User: The target is the bacterial Filamentation induced by cAMP protein Fic-like C-terminal domain-containing protein.

Target sequence: MTGKFAGEIYKLLRGLAKCSLTGTEAQAALALKGQANFKDRYLGPALKAGLVEMTIPDKPRSSKQKYRLPEKGRKVLDGIKGDGE

Starting binder: SPKERERREAEAAIALIIALMITIFEHFPLSLNSLIKVAKTAIDLFKHLAKSSPKAAELAKKTERAYEKAKKGEINAKELRRQLIKILKDGQQ

Modelled complex:
Amino acid sequence: MTGKFAGEIYKLLRGLAKCSLTGTEAQAALALKGQANFKDRYLGPALKAGLVEMTIPDKPRSSKQKYRLPEKGRKVLDGIKGDGE
Amino acid sequence: SPKERERREAEAAIALIIALMITIFEHFPLSLNSLIKVAKTAIDLFKHLAKSSPKAAELAKKTERAYEKAKKGEINAKELRRQLIKILKDGQQ
Repeated sequence: MTGKFAGEIYKLLRGLAKCSLTGTEAQAALALKGQANFKDRYLGPALKAGLVEMTIPDKPRSSKQKYRLPEKGRKVLDGIKGDGE
Repeated sequence: SPKERERREAEAAIALIIALMITIFEHFPLSLNSLIKVAKTAIDLFKHLAKSSPKAAELAKKTERAYEKAKKGEINAKELRRQLIKILKDGQQ
């Protein structure tokens, strides 16, 4: 797994820390070019890991579905930001 | 089968966690306290997947051992960082 892939995951978490996003908005936040399979490579694994969560989990196909950063995902970012020492 | 899909999804999630944590530990000059906090979050993420993957259970166990040594003052930040990166890179295989 390359550093670019990990950088893309970090960017996804950063984007979700600002506000919940639709799947299209989350994919756009990564600036992916070509035919990368955003759902299978990034979103699905992030959901399974508990780093990202759905806002409407009981309706996964809802047209109103958005994604947000749960506590575990926020803790990852908070651990990085606070370290100037 | 449903079990095979669950296992494959867990392995993809594990690979994502590994890649993210290696990037964090290699690219950010974290203090001992920050390394401990991020390591604790990594342990919790792996434990979340442990029911679906023996690999996640093993990663959680190894990471927890290094984390506990650091909390006891037995290893410093430099050594904790090295051990965490080694555990994670070994887990990529």

All effects on binding are estimated from computed structures, and none has been tested by experiment.

The first round is T23F, in helix 1 of the binder, where the threonine rests against target A6. What happens?

Reply: Predicted binding is greatly reduced, so the starting design stays. The variant cannot be placed on the target with confidence. Phenylalanine is much bulkier than threonine, but the contacts do not explain why it fares so poorly in this sequence.

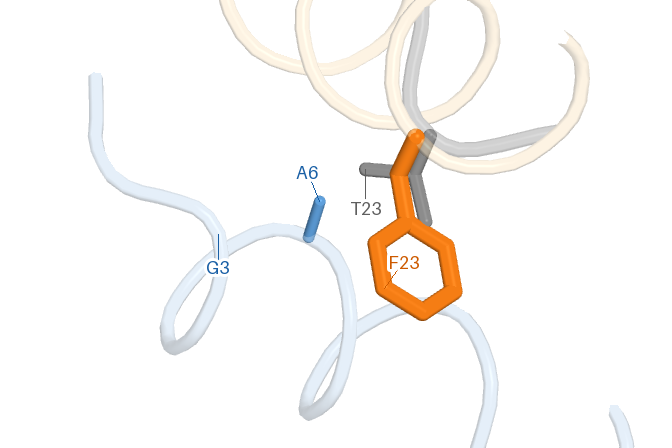
T23F is overlaid on the earlier design's pose near target G3 and A6, with the old side chain in gray, the new one in orange and target residues in blue. In every panel, a dashed line is a polar contact in that particular model; the text goes by what most predictions agree on, which may be fewer bonds.

User: Binder L16, also in helix 1, sits against target I9, P45 and A46. What does L16D do?

Reply: This replacement is predicted to be severely damaging and is dropped. No reliable bound arrangement emerges. The leucine's partners are all nonpolar, so an aspartate would probably have to shed its water with nothing to compensate its charge.

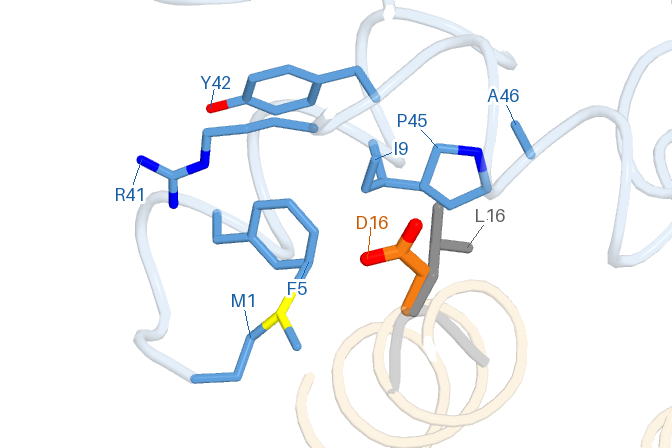
L16D is overlaid on the earlier design's pose, with target residues including F5, I9, Y42, P45 and A46.

User: One turn along, binder L20 touches target I9 and Y10. How does L20K compare?

Reply: It is far inferior by the score, and L20 stays. The modeled complex is too uncertain to supply new contacts. A likely cause is that lysine brings a charged tip to a hydrophobic patch that leucine covers well.

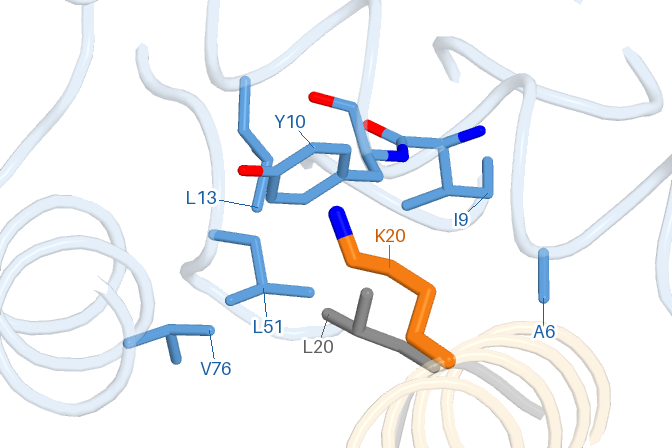
L20K is overlaid on the earlier design's pose among target A6, I9, Y10, L13, L51 and V76.

User: In helix 2, binder H48 only grazes target K48, A49, G50 and K72. What about H48W?

Reply: Predicted affinity decreases sharply, leaving the start as the best design so far. The variant has no dependable placement. The large indole ring may be hard to fit beside this stretch of the target, though the histidine's faint contacts offer little evidence.

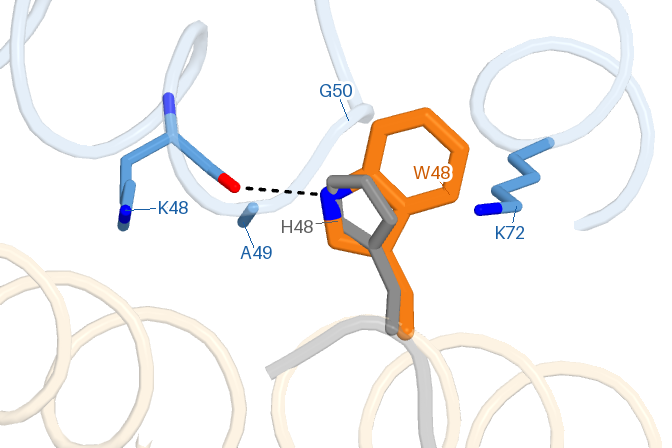
Binder H48W is shown with target K48, A49, G50 and K72.

User: Binder M21, in helix 1, just brushes target V76. How does M21F fare?

Reply: Predicted binding is improved, and this becomes the best design so far. F21 settles against target V76, while binder A15 gains a contact with target M1. The rigid ring probably covers the valine more fully than the flexible methionine does.

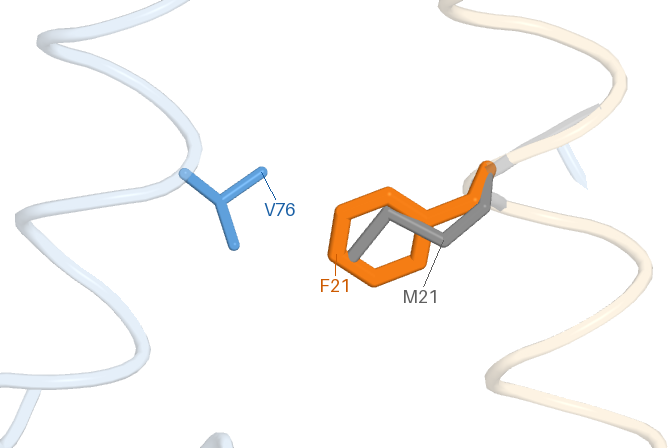
M21F is shown beside target V76.

User: With F21 carried forward, the next replacement is E64K in binder helix 3, where the glutamate has no lasting contact with the target. Does reversing the charge matter?

Reply: The reversal is predicted to be tolerated, with no clear gain, and is not kept. K64 has no steady partner on the target either, which probably accounts for the result. Elsewhere, binder A15 and A19 lose contact with target M1, and binder S34 loses a hydrogen bond to the backbone of target G79, at no evident cost.

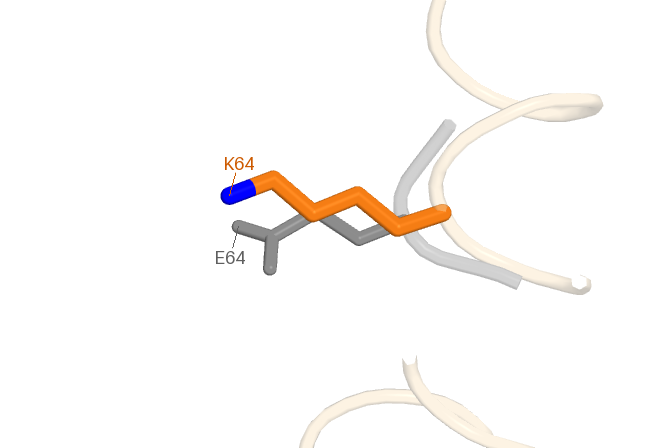
E64K is shown with no target residue close enough to draw.

User: Binder L49, in helix 2, lies against target K48. What follows from L49K?

Reply: A large decrease in predicted affinity follows, so the leucine is retained. How this variant would sit on the target is unresolved. Leucine can lie along the hydrocarbon stem of target K48, whereas a second lysine would plausibly repel its positive charge.

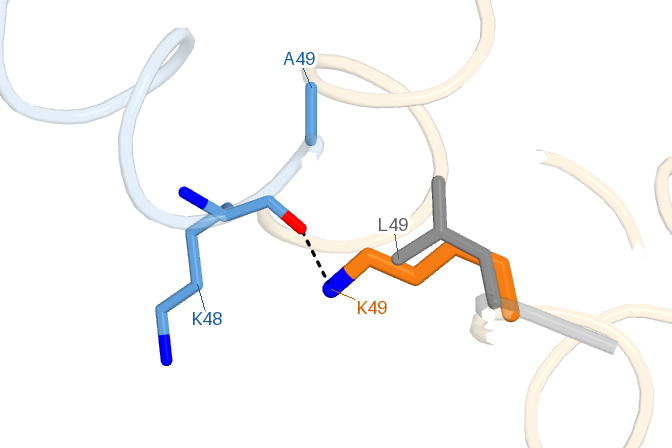
L49K is shown with target K48 and A49.

User: In the best design so far, binder H48 makes a hydrogen bond to the backbone of target K48. What does H48D do?

Reply: It is predicted to be highly advantageous and is carried forward with F21. In place of the backbone hydrogen bond, D48 forms a salt bridge with target K72. Binder A15 also loses its contact with target M1. A short, negatively charged side chain appears to complement this lysine-bearing part of the target well enough to outweigh both losses.

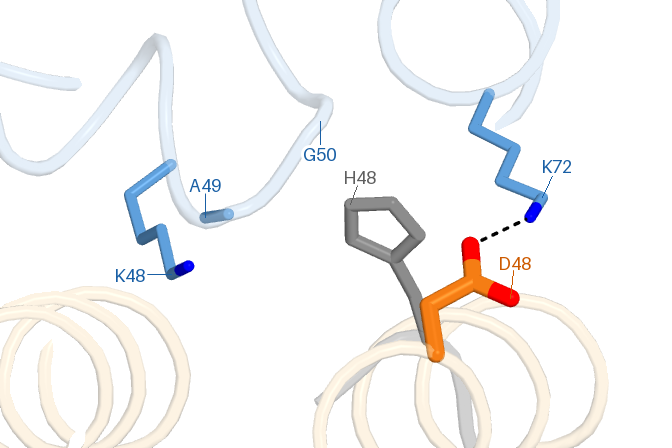
Binder H48D is shown with target K48, A49, G50 and K72.

User: Binder T23 still rests against target A6. What does T23F do in the design that has F21 and D48?

Reply: Here predicted affinity increases, and F23 joins the best design so far. The ring keeps the contact with target A6 and reaches G7 and Y10, while binder L20 gains target L51. Small residues such as alanine and glycine leave a shallow surface on a helix, which a flat ring can plausibly cover.

The same replacement is predicted to be very damaging in the starting design. Perhaps F21 and D48 steady the binder enough for the ring to settle, but these rounds do not separate their roles in that reversal.

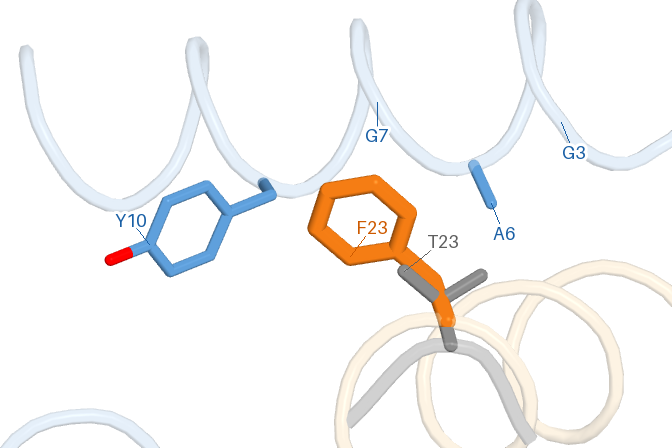
T23F is shown with target G3, A6, G7 and Y10.

User: Binder L80, in helix 4, makes no consistent contact with the target. How about L80F?

Reply: Predicted binding is essentially unchanged, and L80 stays. The phenylalanine does not engage the target either, so its extra hydrophobic surface presumably adds nothing to the interface.

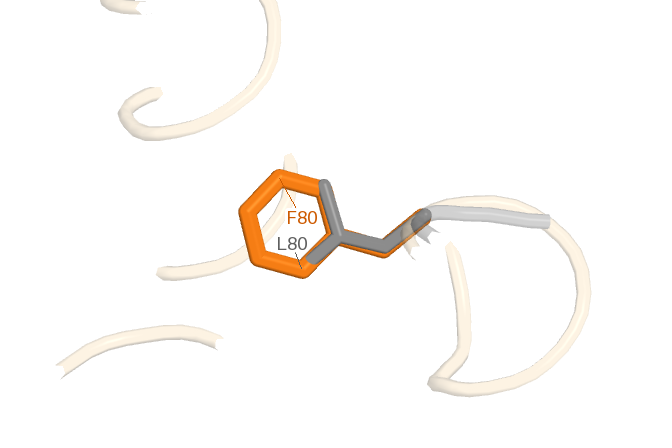
Binder L80F is shown with no target residue within drawing range.

User: Binder Q92, near the end of helix 4, also lacks a steady target partner. What is the effect of Q92W?

Reply: The two designs are about level by the score, so the tryptophan is not adopted. W92 touches target M1, as does binder I22, while binder L16 gains target Y42 and binder A19 gains target A6. These added contacts do not explain the flat outcome, although M1 lies at the end of the target chain and may be too mobile to offer much.

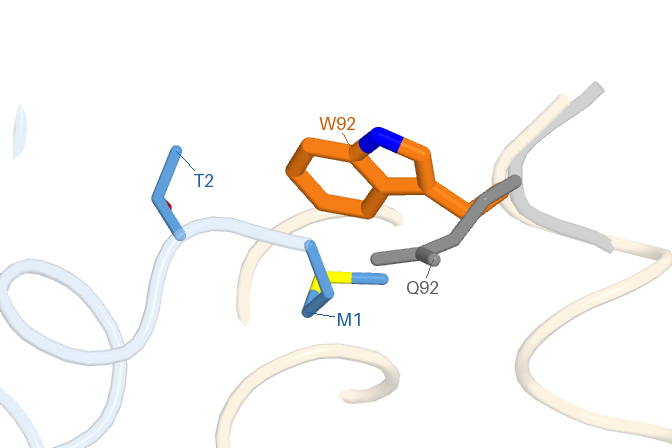
Q92W is shown with target M1 and T2.

User: In helix 2, binder V38 sits over target G79. What happens with V38Q?

Reply: The replacement is predicted to be tolerated, without enough difference to displace valine. Q38 forms a hydrogen bond to the backbone of target V76. Meanwhile, binder S34 loses its bond to the backbone of target G79, and binder T41 loses contact with target K72. The gain and the losses may roughly cancel.

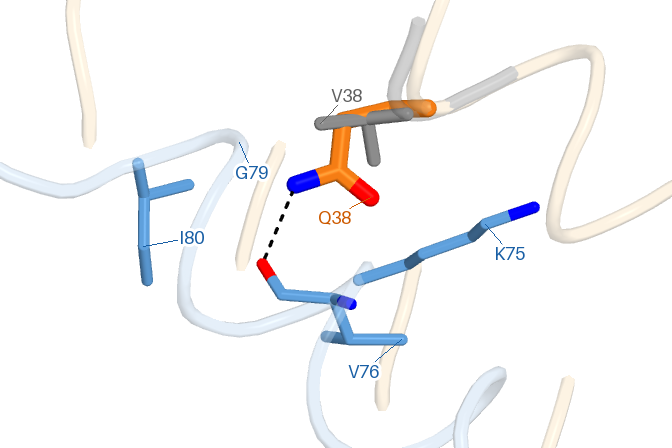
V38Q is shown with target K75, V76, G79 and I80.

User: Binder L49 still leans on target K48. How does L49F compare?

Reply: Predicted affinity holds about steady, and leucine remains. F49 touches both K48 and A49 of the target, but binder L20 loses target L51 and binder T41 loses target K72. Taken with L49K, this suggests that the position favors a nonpolar side chain and is less particular about size.

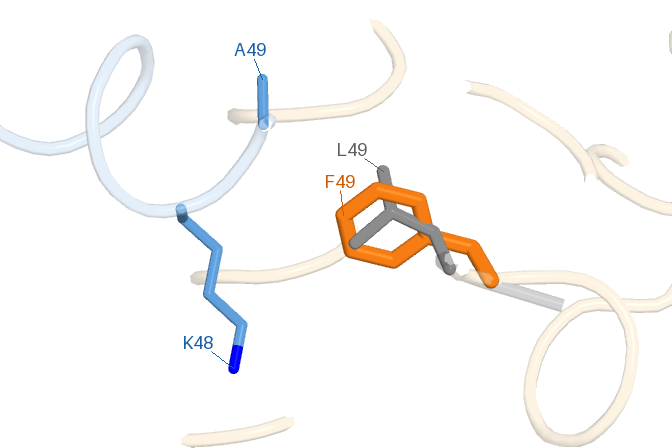
L49F is shown with target K48 and A49.

User: What about V38I, at the binder valine that covers target G79?

Reply: This leaves predicted binding practically unchanged, so V38 is retained. I38 keeps the contact with target G79 and extends to target I80. Isoleucine is branched like valine and only one carbon larger, so the extra reach probably buries little additional surface.

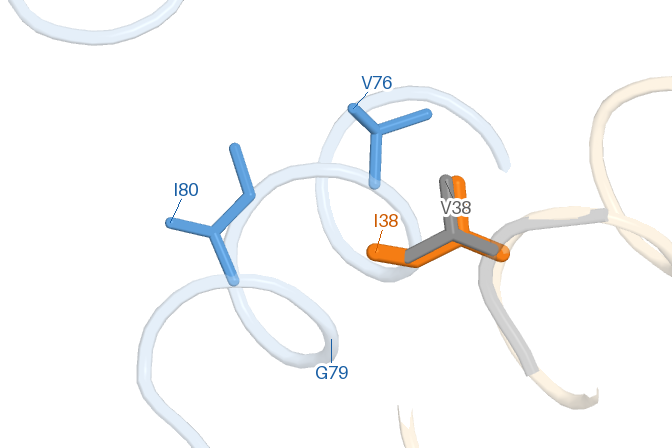
V38I is shown with target V76, G79 and I80.

User: Binder K51, in helix 2, has no persistent target contact. What does K51P do?

Reply: Proline is predicted to be tolerated, but brings no advantage and is left out. P51 likewise has no regular contact with the target. Proline often disrupts helices because it lacks a backbone amide hydrogen, so any distortion here presumably spares the residues that face the target.

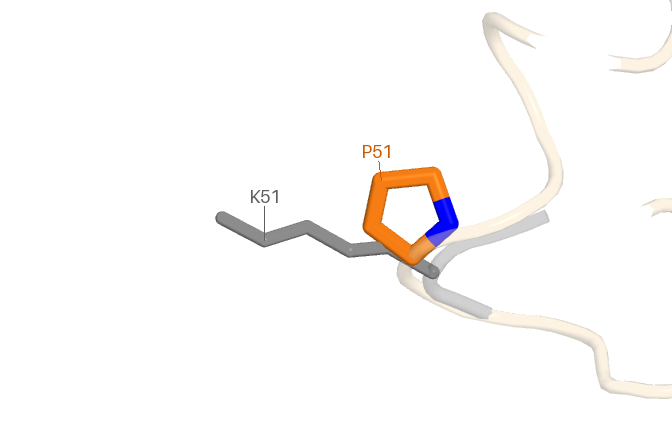
Binder K51P is shown with no target residue near enough to include.

User: Binder D48 forms a salt bridge with target K72. How does D48Q fare?

Reply: It is inferior by the score, and the aspartate stays. Q48 still lies against target K72, but the salt bridge is gone, and binder T41 loses its contact with that lysine too. Since glutamine is polar but neutral, the comparison suggests that the negative charge supplies part of the aspartate's predicted benefit.

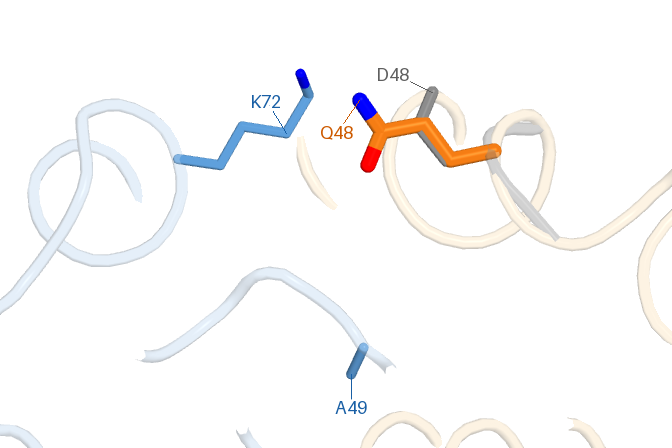
D48Q is shown with target A49 and K72.

User: Which design is best overall?

Reply: The one carrying M21F, T23F and H48D. It is far superior to the start by the score, and its interface is modeled with confidence.

Its sequence is: SPKERERREAEAAIALIIALFIFIFEHFPLSLNSLIKVAKTAIDLFKDLAKSSPKAAELAKKTERAYEKAKKGEINAKELRRQLIKILKDGQQ

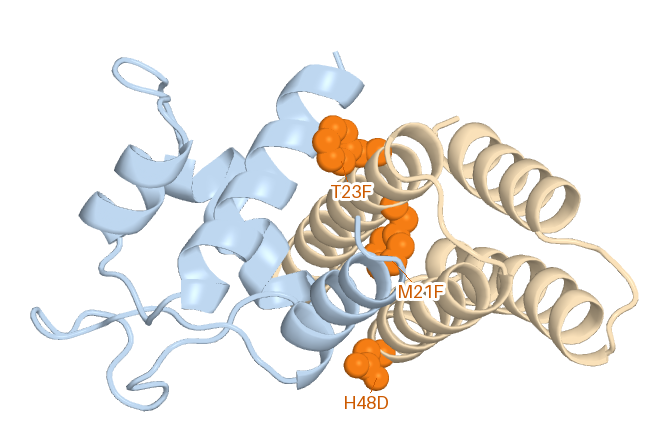
The whole final complex is shown with the target in pale blue, the binder in pale orange and the side chains changed by M21F, T23F and H48D as orange spheres.

User: What does this target want from a binder?

Reply: The predictions favor a hydrophobic face on binder helix 1, with L16 against target I9, P45 and A46, and L20 against target I9, Y10 and L51. Aromatic rings extend that face: F21 on target V76, and F23 across target A6, G7 and Y10. The predicted benefit of F23 is seen only with F21 and D48 already present.

Around this core, they favor acidic partners for the target's lysines, especially binder D48 for target K72, and a nonpolar side chain, leucine or phenylalanine, at binder position 49. Binder E6 also pairs with target K48, and binder S31 and S34 hydrogen bond to target D83, though no round tests their importance. Binder position 38 accepts valine, isoleucine or glutamine, and the replacements at binder positions 51, 64, 80 and 92 make little difference.

The predictions argue against putting aspartate at binder position 16 or lysine at 20 or 49, where a charge replaces a nonpolar contact. At binder position 48, they disfavor both a bulky tryptophan and the loss of the negative charge.